The starting design is a 90-residue helical minibinder that lies against a bacterial HxlR family transcriptional regulator, touching it mainly through its second helix, with help from the third.

Target sequence: MKREENKSDCPINFTVEIFGDTWSLLIIRDMIALGKKTFSEFLELEERIGPSVLTDRLAHLEAKGVITKKQSETDKRKFIYSITEKGLDLIPIVYEMALWGSKHSPNPVAPDAWFKAMKHDKEQVLRLYREAVASGSSFMNGPNSVVKKLNL

Starting binder sequence: SDFVERLRRAAEQPTDPQAAFLLDWAQFEYQRARRRYGPGDRAARRRALRRFLKNADIGPGDEELVDELADELVDLVDELAEAEEAEDDQ

This is the structural model for those sequences.
């Protein structure tokens, strides 16, 4: 099957053509939540992605303008991946996916404190996520992390 | 360590909201490992809390020192879990 054209002009199908596999959104999750930036860090996904699949998914996300890569300043053989403005627009979508998964999952999927914080002021939380990730931080780590700025 | 003592203090008094949040997250990961691998598998709980420390960018870069910090954190969360069980029996 050729990949030159999407299956349809439906905007939902446009999204599915980018994120409809089982790995792309997990990579984005780890960038947003954990600040992962390197190939070796992405290999540490809890779901245990294989190296060839990871290579393909990172290339796909780059080709679709969701992420960029740049050569590392400290190790010229290593690339640093960053989320684009197009990619940052996924934050509210990933947020809603987490809520949907938590409602329908048979097991607890996140700590109670996370849900309490997320539901207290959704608009503030989404803003904090965007500001953190845009500045090179994430939910969990970095000087601008969401955790450091949560109003509990 | 300073980090684990900060979490211990947060368990006693609600004066450090960030530490309380991190403690709640550590307790969640501990319980998730316990449910998945059983209450007798301390190594699984240690691995879960080690991952938590790395994900939160907490602790030294030295792998052995991170292991020691993870052990200390497991001991704290074990202690807190036992204290909760004692209260529930009242």
């Amino acid at each position: 099957m050729k990949r030159e054209e999407n299956k349809s002009d439906c905007p939902i199908n446009f999204t599915v053509e980018i994120f409809g596999d089982t790995w792309s959104l997990l990579i984005i999750r780890d960038m947003i939540a954990l600040g992962k930036k390197t190939f070796s860090e992405f290999l540490e996904l809890e779901e245990r992605i294989g190296p060839s699949v990871l290579t393909d998914r990172l290339a796909h996300l780059e080709a679709k303008g969701v992420i960029t890569k740049k050569q590392s300043e400290t190790d010229k053989r290593k690339f640093i991946y960053s989320i684009t403005e197009k990619g940052l627009d996924l934050i509210p979508i990933v947020y809603e996916m987490a809520l949907w998964g938590s409602k329908h999952s048979p097991n607890p999927v996140a700590p109670d404190a996370w849900f309490k914080a997320m539901k207290h002021d959704k608009e503030q939380v989404l803003r904090l996520y965007r500001e953190a990730v845009a500045s090179g931080s994430s939910f969990m780590n970095g000087p601008n992390s969401v955790v450091k700025k949560l109003n509990l | 360590s300073d980090f684990v003592e900060r979490l211990r203090r947060a368990a006693e008094q609600p004066t450090d909201p960030q530490a309380a949040f991190l403690l709640d997250w550590a307790q969640f990961e501990y319980q998730r490992a316990r449910r998945r691998y059983g209450p007798g598998d301390r190594a699984a709980r240690r691995r879960a809390l080690r991952r938590f420390l790395k994900n939160a960018d907490i602790g030294p870069g030295d792998e052995e020192l991170v292991d020691e910090l993870a052990d200390e954190l497991v001991d704290l969360v074990d202690e807190l879990a036992e204290a909760e069980e004692a209260e529930d029996d009242q």

On the binder's second helix, Phe21, Trp25 and Phe28 cover a largely nonpolar target surface that includes Pro108 to Pro111, Trp114, Phe139 and Met140. Binder Asp24 hydrogen-bonds to the backbone of target Ala113, and binder Arg32 forms a salt bridge with target Glu46. From the third helix, Phe52 rests on target Met140 and Asn55 reaches target Leu34 and Asn141. All structures and all gains or losses in binding described here are computed predictions, unchecked by experiment.

The first variant has glycine in place of Pro17, alanine in place of Asp24 and asparagine in place of Asp57, and the calculation favors it over the start. Gly17, like the proline, only grazes the target's C-terminus. Ala24 gives up the hydrogen bond to target Ala113, while Asn57 settles against target Asn141. Removing a helix proline or shedding negative charge may help, but the effects cannot be separated. This variant becomes the parent, the best design so far and the base for further mutations.

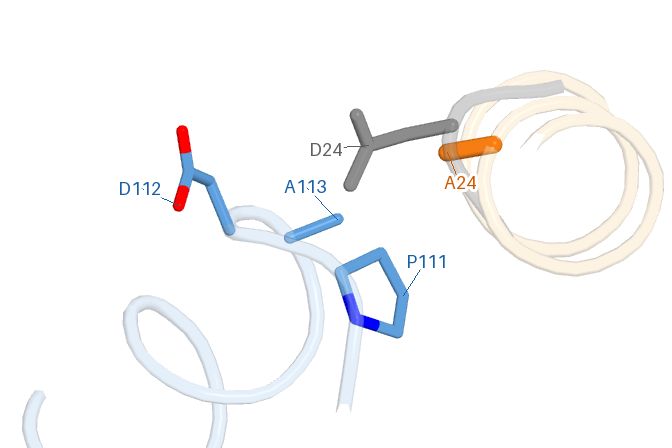
Alanine in place of Asp24 near target Pro111, Asp112 and Ala113, with the old side chain gray, the new one orange and target residues blue. The close-ups each come from a single predicted structure, whose polar contacts are dashed; the text follows the consensus of the predictions, so the two can differ.

Lysine in place of Glu29, together with glutamate in place of Leu65, is favored over the parent. Glu29 had no lasting contact, whereas Lys29 takes over the salt bridge to target Glu46 from binder Arg32. Binder Gln18 also gains hydrogen bonds to target Ser145 and the Met140 backbone, although binder Asn55 loses its original contacts. Position 65 stays off the interface, so the charge reversal beside an acidic partner is the likelier, though unproven, cause. Both mutations are kept.

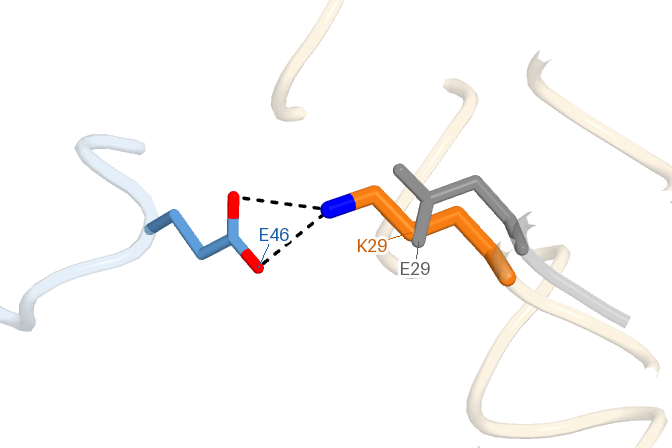
Lysine in place of Glu29, with target Glu46.

Proline in place of Arg51 is strongly disfavored. The arginine lies against target Glu46 and Arg48 and hydrogen-bonds to the former's backbone, despite the like charge nearby. Proline keeps none of this, and since it lacks a backbone NH, it may also disturb the third helix.

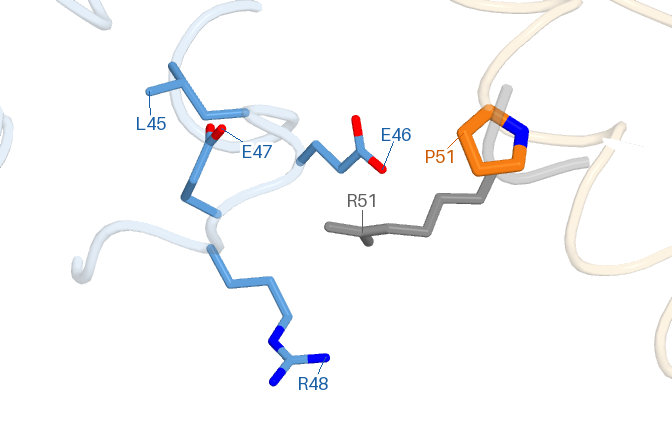
Proline in place of Arg51, beside target Leu45 to Arg48.

With tryptophan in place of Phe28, the design is disfavored. Both rings cover the same target loop, Pro108 to Pro111, so the added bulk finds no new partner. The contacts alone do not explain the decline, and Phe28 stays.

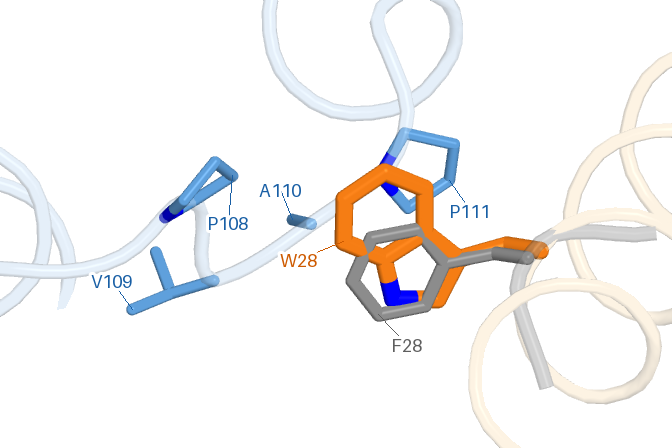
Tryptophan in place of Phe28, with target Pro108 to Pro111.

A variant with lysine in place of Ala24 and serine in place of Ala56 is disfavored. Lys24 keeps the alanine's contact with target Pro111 and extends to Ala113 of the target, while Ser56 preserves a backbone hydrogen bond to target Asn141. Elsewhere, binder Gly17 and Gln18 lose hydrogen bonds to target Asn151 and Ser145, respectively. The second helix may have shifted, but neither mutation can be singled out.

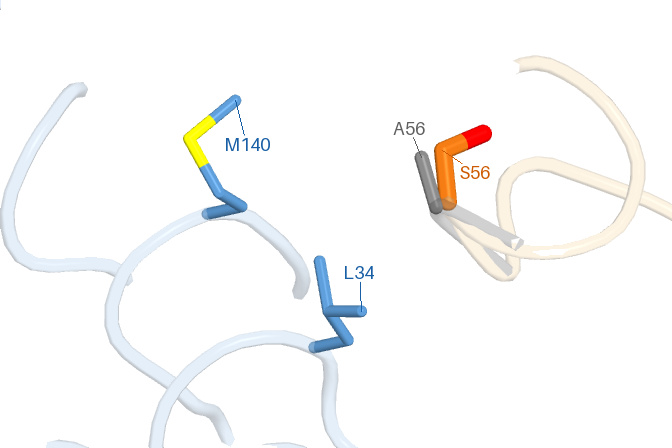
Serine in place of Ala56, near target Leu34 and Met140.

Tryptophan in place of Phe52 is favored by the calculation. In this parent Phe52 no longer touches the target consistently, and neither does its replacement. Binder Trp25 even loses contact with target Met140, as does binder Asn57 with target Glu41. The interface therefore offers no explanation, though the larger ring might improve packing within the binder. Trp52 is carried forward.

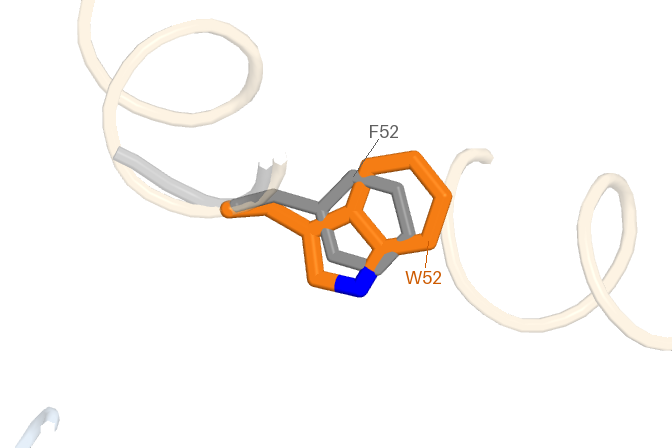
Tryptophan in place of Phe52, with no target residue near enough to show.

Tryptophan in place of Phe21 is disfavored relative to the new parent. Phenylalanine nestles among target Ala113, Trp114, Phe139, Met140 and Val147. Tryptophan retains these, reaches target Ala117 and Leu152, and hydrogen-bonds to the backbone of target Leu150. However, binder Gly17 and Gln18 let go of target Asn151, Ser145 and Lys148, suggesting that the bigger ring gains its contacts at its neighbors' expense.

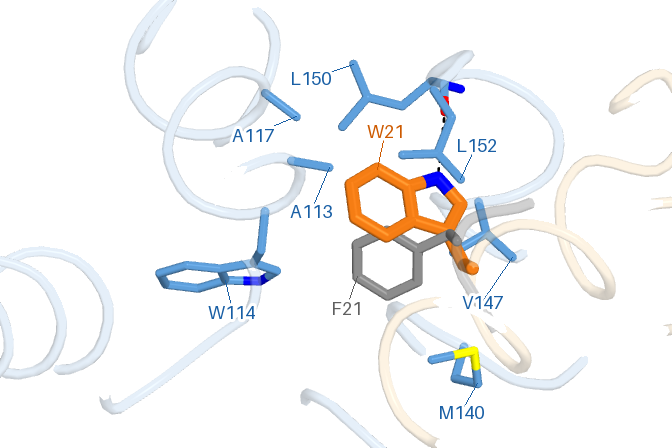
Tryptophan in place of Phe21, among target residues including Trp114, Met140, Val147 and Leu150.

Putting lysine in place of Trp25 is heavily disfavored. The indole ring lies against target Ala110, Pro111 and Trp114, and without it no reliable bound arrangement emerges. A flexible, charged chain is probably a poor substitute for a broad ring on this nonpolar patch.

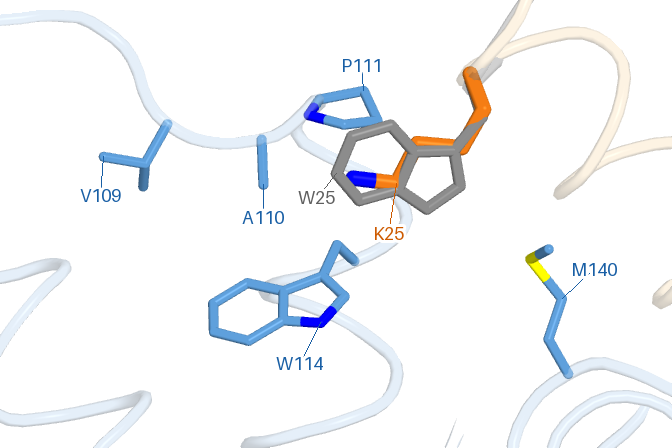
Lysine in place of Trp25, overlaid on the parent's pose near target Ala110, Pro111 and Trp114.

Isoleucine in place of Trp25, paired with leucine in place of Ala56, is disfavored by a wide margin. Ile25 touches target Met140 but abandons the tryptophan's patch, and binder Ala24 comes away from target Pro111. Leu56 keeps the backbone bond to target Asn141. Taken with the lysine result, this suggests that position 25 needs size and flatness as well as hydrophobicity, though the leucine may share the cost.

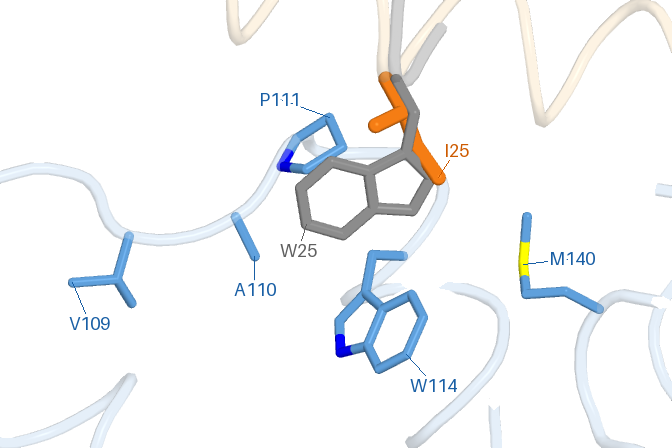
Isoleucine in place of Trp25, with target Val109 to Pro111, Trp114 and Met140.

The next variant carries glutamate in place of Gln18 and tryptophan in place of Ala56, and the calculation disfavors it. Glu18 gains a salt bridge with target Lys148 but loses the hydrogen bonds to target Ser145 and the Met140 backbone. Unlike an amide, a carboxylate cannot donate a hydrogen bond to a backbone carbonyl. Trp56 trades the backbone bond to target Asn141 for contact with target Leu34 and Met140. Either exchange could be responsible.

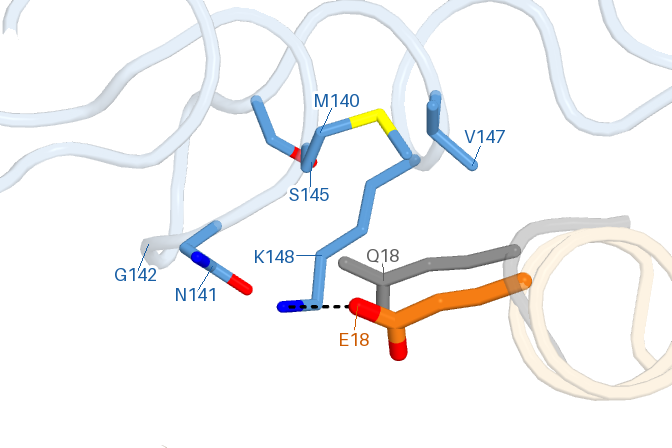
Glutamate in place of Gln18, near target Met140, Ser145, Val147 and Lys148.

Tyrosine in place of Thr15 with tryptophan in place of Lys54 is strongly disfavored. Position 15 only brushes target Asn151 in either form. Lys54 makes a salt bridge with target Glu44, which the uncharged tryptophan hardly reaches, and binder Asn57 also loses contacts with target Leu34 and Gly35. The broken charge pair seems the more plausible cause.

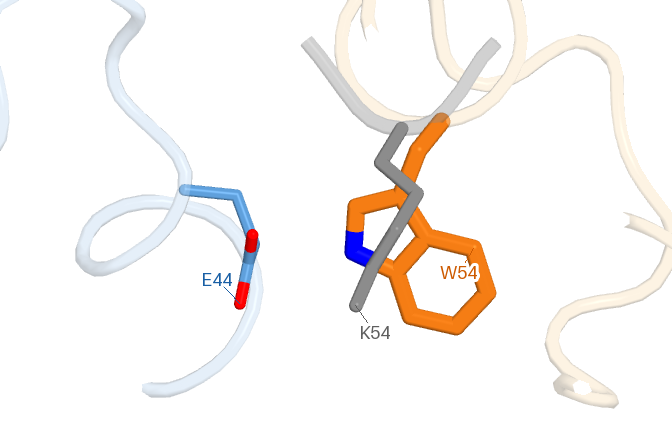
Tryptophan in place of Lys54, beside target Glu44.

Combining tyrosine in place of Ala24 with aspartate in place of Arg51 is heavily disfavored. The parent sets Ala24 against target Pro111 and bonds Arg51 to the backbone of target Glu46, but the variant cannot be placed on the target with any certainty. Tyrosine may crowd a close approach, and aspartate brings a short, negative side chain toward an acidic loop. Their separate effects are unknown.

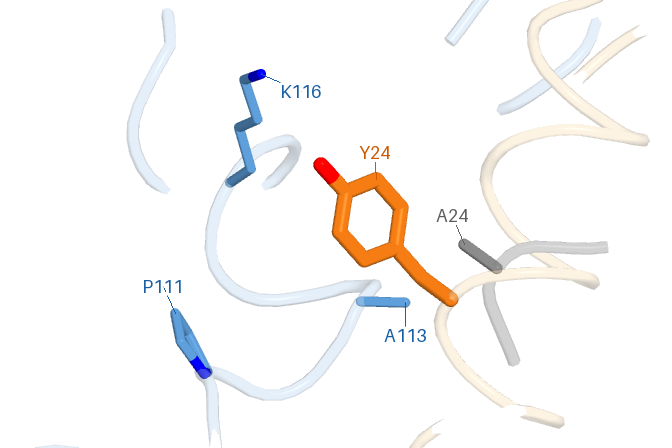
Tyrosine in place of Ala24, with target Pro111, Ala113 and Lys116.

With serine in place of Asp16 and tyrosine in place of Gly17, the design is sharply disfavored. In the parent, Asp16 only skims target Asn151, while the Gly17 backbone hydrogen-bonds to it. The variant yields no dependable binding geometry. A large ring may not fit where glycine lets the backbone come close, although losing an aspartate at the start of the helix could also matter.

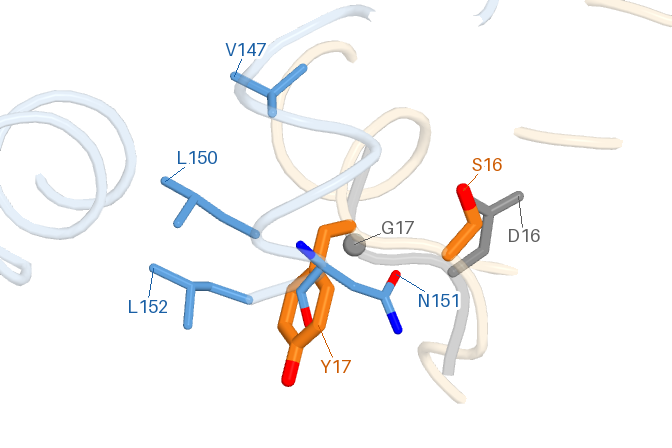
Tyrosine in place of Gly17 and serine in place of Asp16, overlaid on the parent's pose near target Val147 and Leu150 to Leu152.

Leucine in place of Phe21 plus isoleucine in place of Phe28 is strongly disfavored by the calculation. Leu21 picks up target Pro111 but no longer reaches target Trp114, Phe139 or Met140. Of the target loop that Phe28 covers, Ile28 holds only Val109. Both replacements remain hydrophobic, so the loss probably reflects reduced reach and surface coverage.

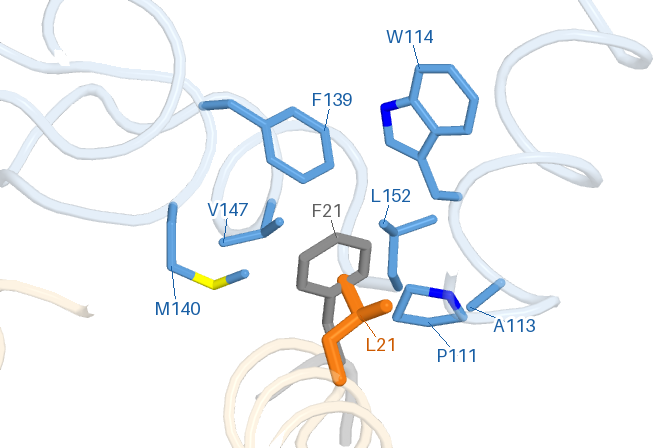
Leucine in place of Phe21, among target residues including Pro111, Trp114, Phe139 and Met140.

Glutamine in place of Thr15 is neither clearly favored nor disfavored. A glancing contact with target Asn151 becomes a backbone hydrogen bond, which may be worth little at an edge where water competes for it. The parent keeps Thr15.

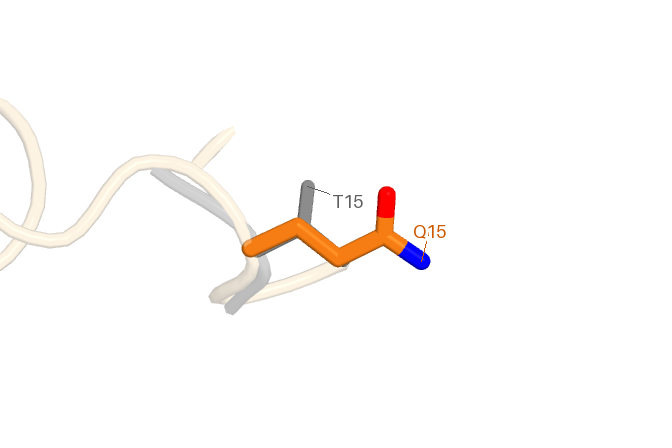
Glutamine in place of Thr15, with no target residue near enough to show.

Methionine in place of Asn55, alongside glutamate in place of Asn57, is disfavored by a large margin. Met55 keeps contact with target Lys36 and Glu46 but loses the asparagine's hydrogen bond to the backbone of target Glu44. Glu57 forfeits bonds to the backbone of target Leu34 and Gly35 and sits close to the like charge of target Glu41. Lost amide donors and repulsion could both contribute.

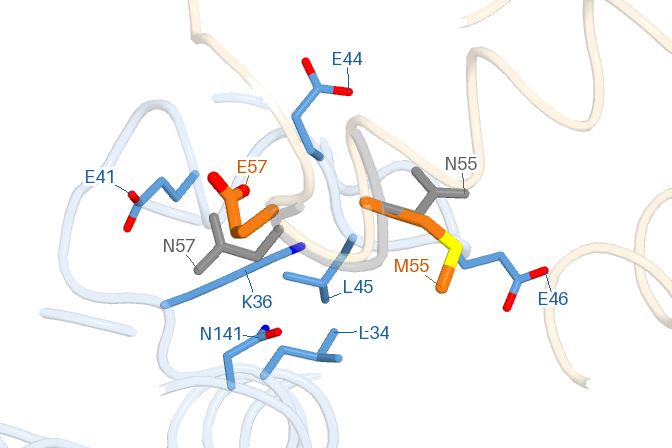
Methionine in place of Asn55 and glutamate in place of Asn57, near target Leu34, Lys36, Glu41, Glu44 and Glu46.

Leucine in place of Phe28 is strongly disfavored. It still touches target Val109 to Pro111 but falls short of target Pro108, and binder Trp25 slips off target Ala110 and Trp114. Since this mutation stands alone, it suggests that the phenyl ring both covers the loop and helps seat the neighboring tryptophan.

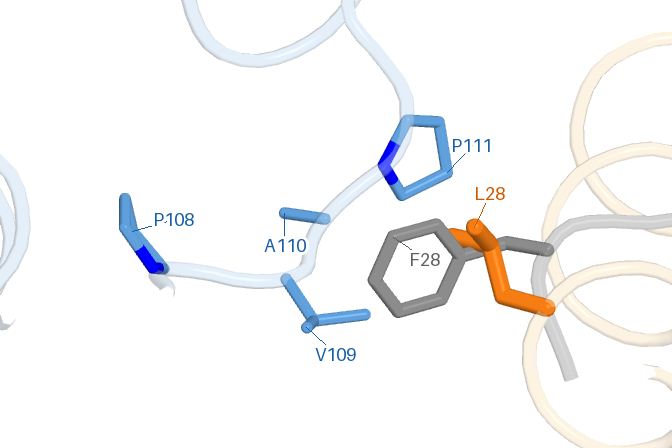
Leucine in place of Phe28, with target Pro108 to Pro111.

The best design overall is the parent carrying Gly17, Ala24, Lys29, Trp52, Asn57 and Glu65. The calculation strongly favors it over the start and predicts its interface with confidence.

Final binder sequence: SDFVERLRRAAEQPTDGQAAFLLAWAQFKYQRARRRYGPGDRAARRRALRRWLKNANIGPGDEEEVDELADELVDLVDELAEAEEAEDDQ

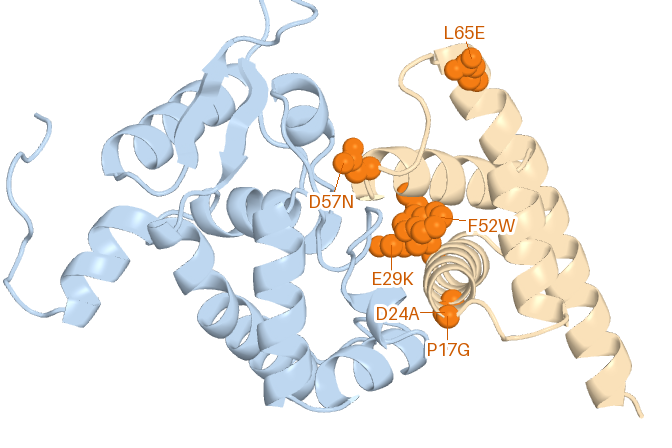
The whole final complex, with the target pale blue, the binder pale orange and side chains that differ from the start as orange spheres.

Against this target, the predictions favor an aromatic face on the binder's second helix: Phe21 in the hollow around target Trp114, Phe139 and Val147, Trp25 over target Ala110 and Pro111, and Phe28 along the target loop from Pro108. Fit appears to count for more than bulk, since tryptophan at 21 or 28 is disfavored and every variant that removes one of these rings fares much worse. Small residues at binder positions 17, 24 and 56 accompany the best results, although none is tested alone.

Around that core, the predictions favor binder amides at 18, 55 and 57 that can hydrogen-bond to the target's backbone, and positive side chains at 29, 51 and 54 facing the acidic stretch around target Glu44 and Glu46. Binder Trp52 is favored without a steady target contact. The changes to avoid, as modelled, are proline at 51, lysine at 25 and, on the weaker evidence of paired mutations, acidic residues at 18, 51 or 57 and large rings at 17, 24, 54 or 56.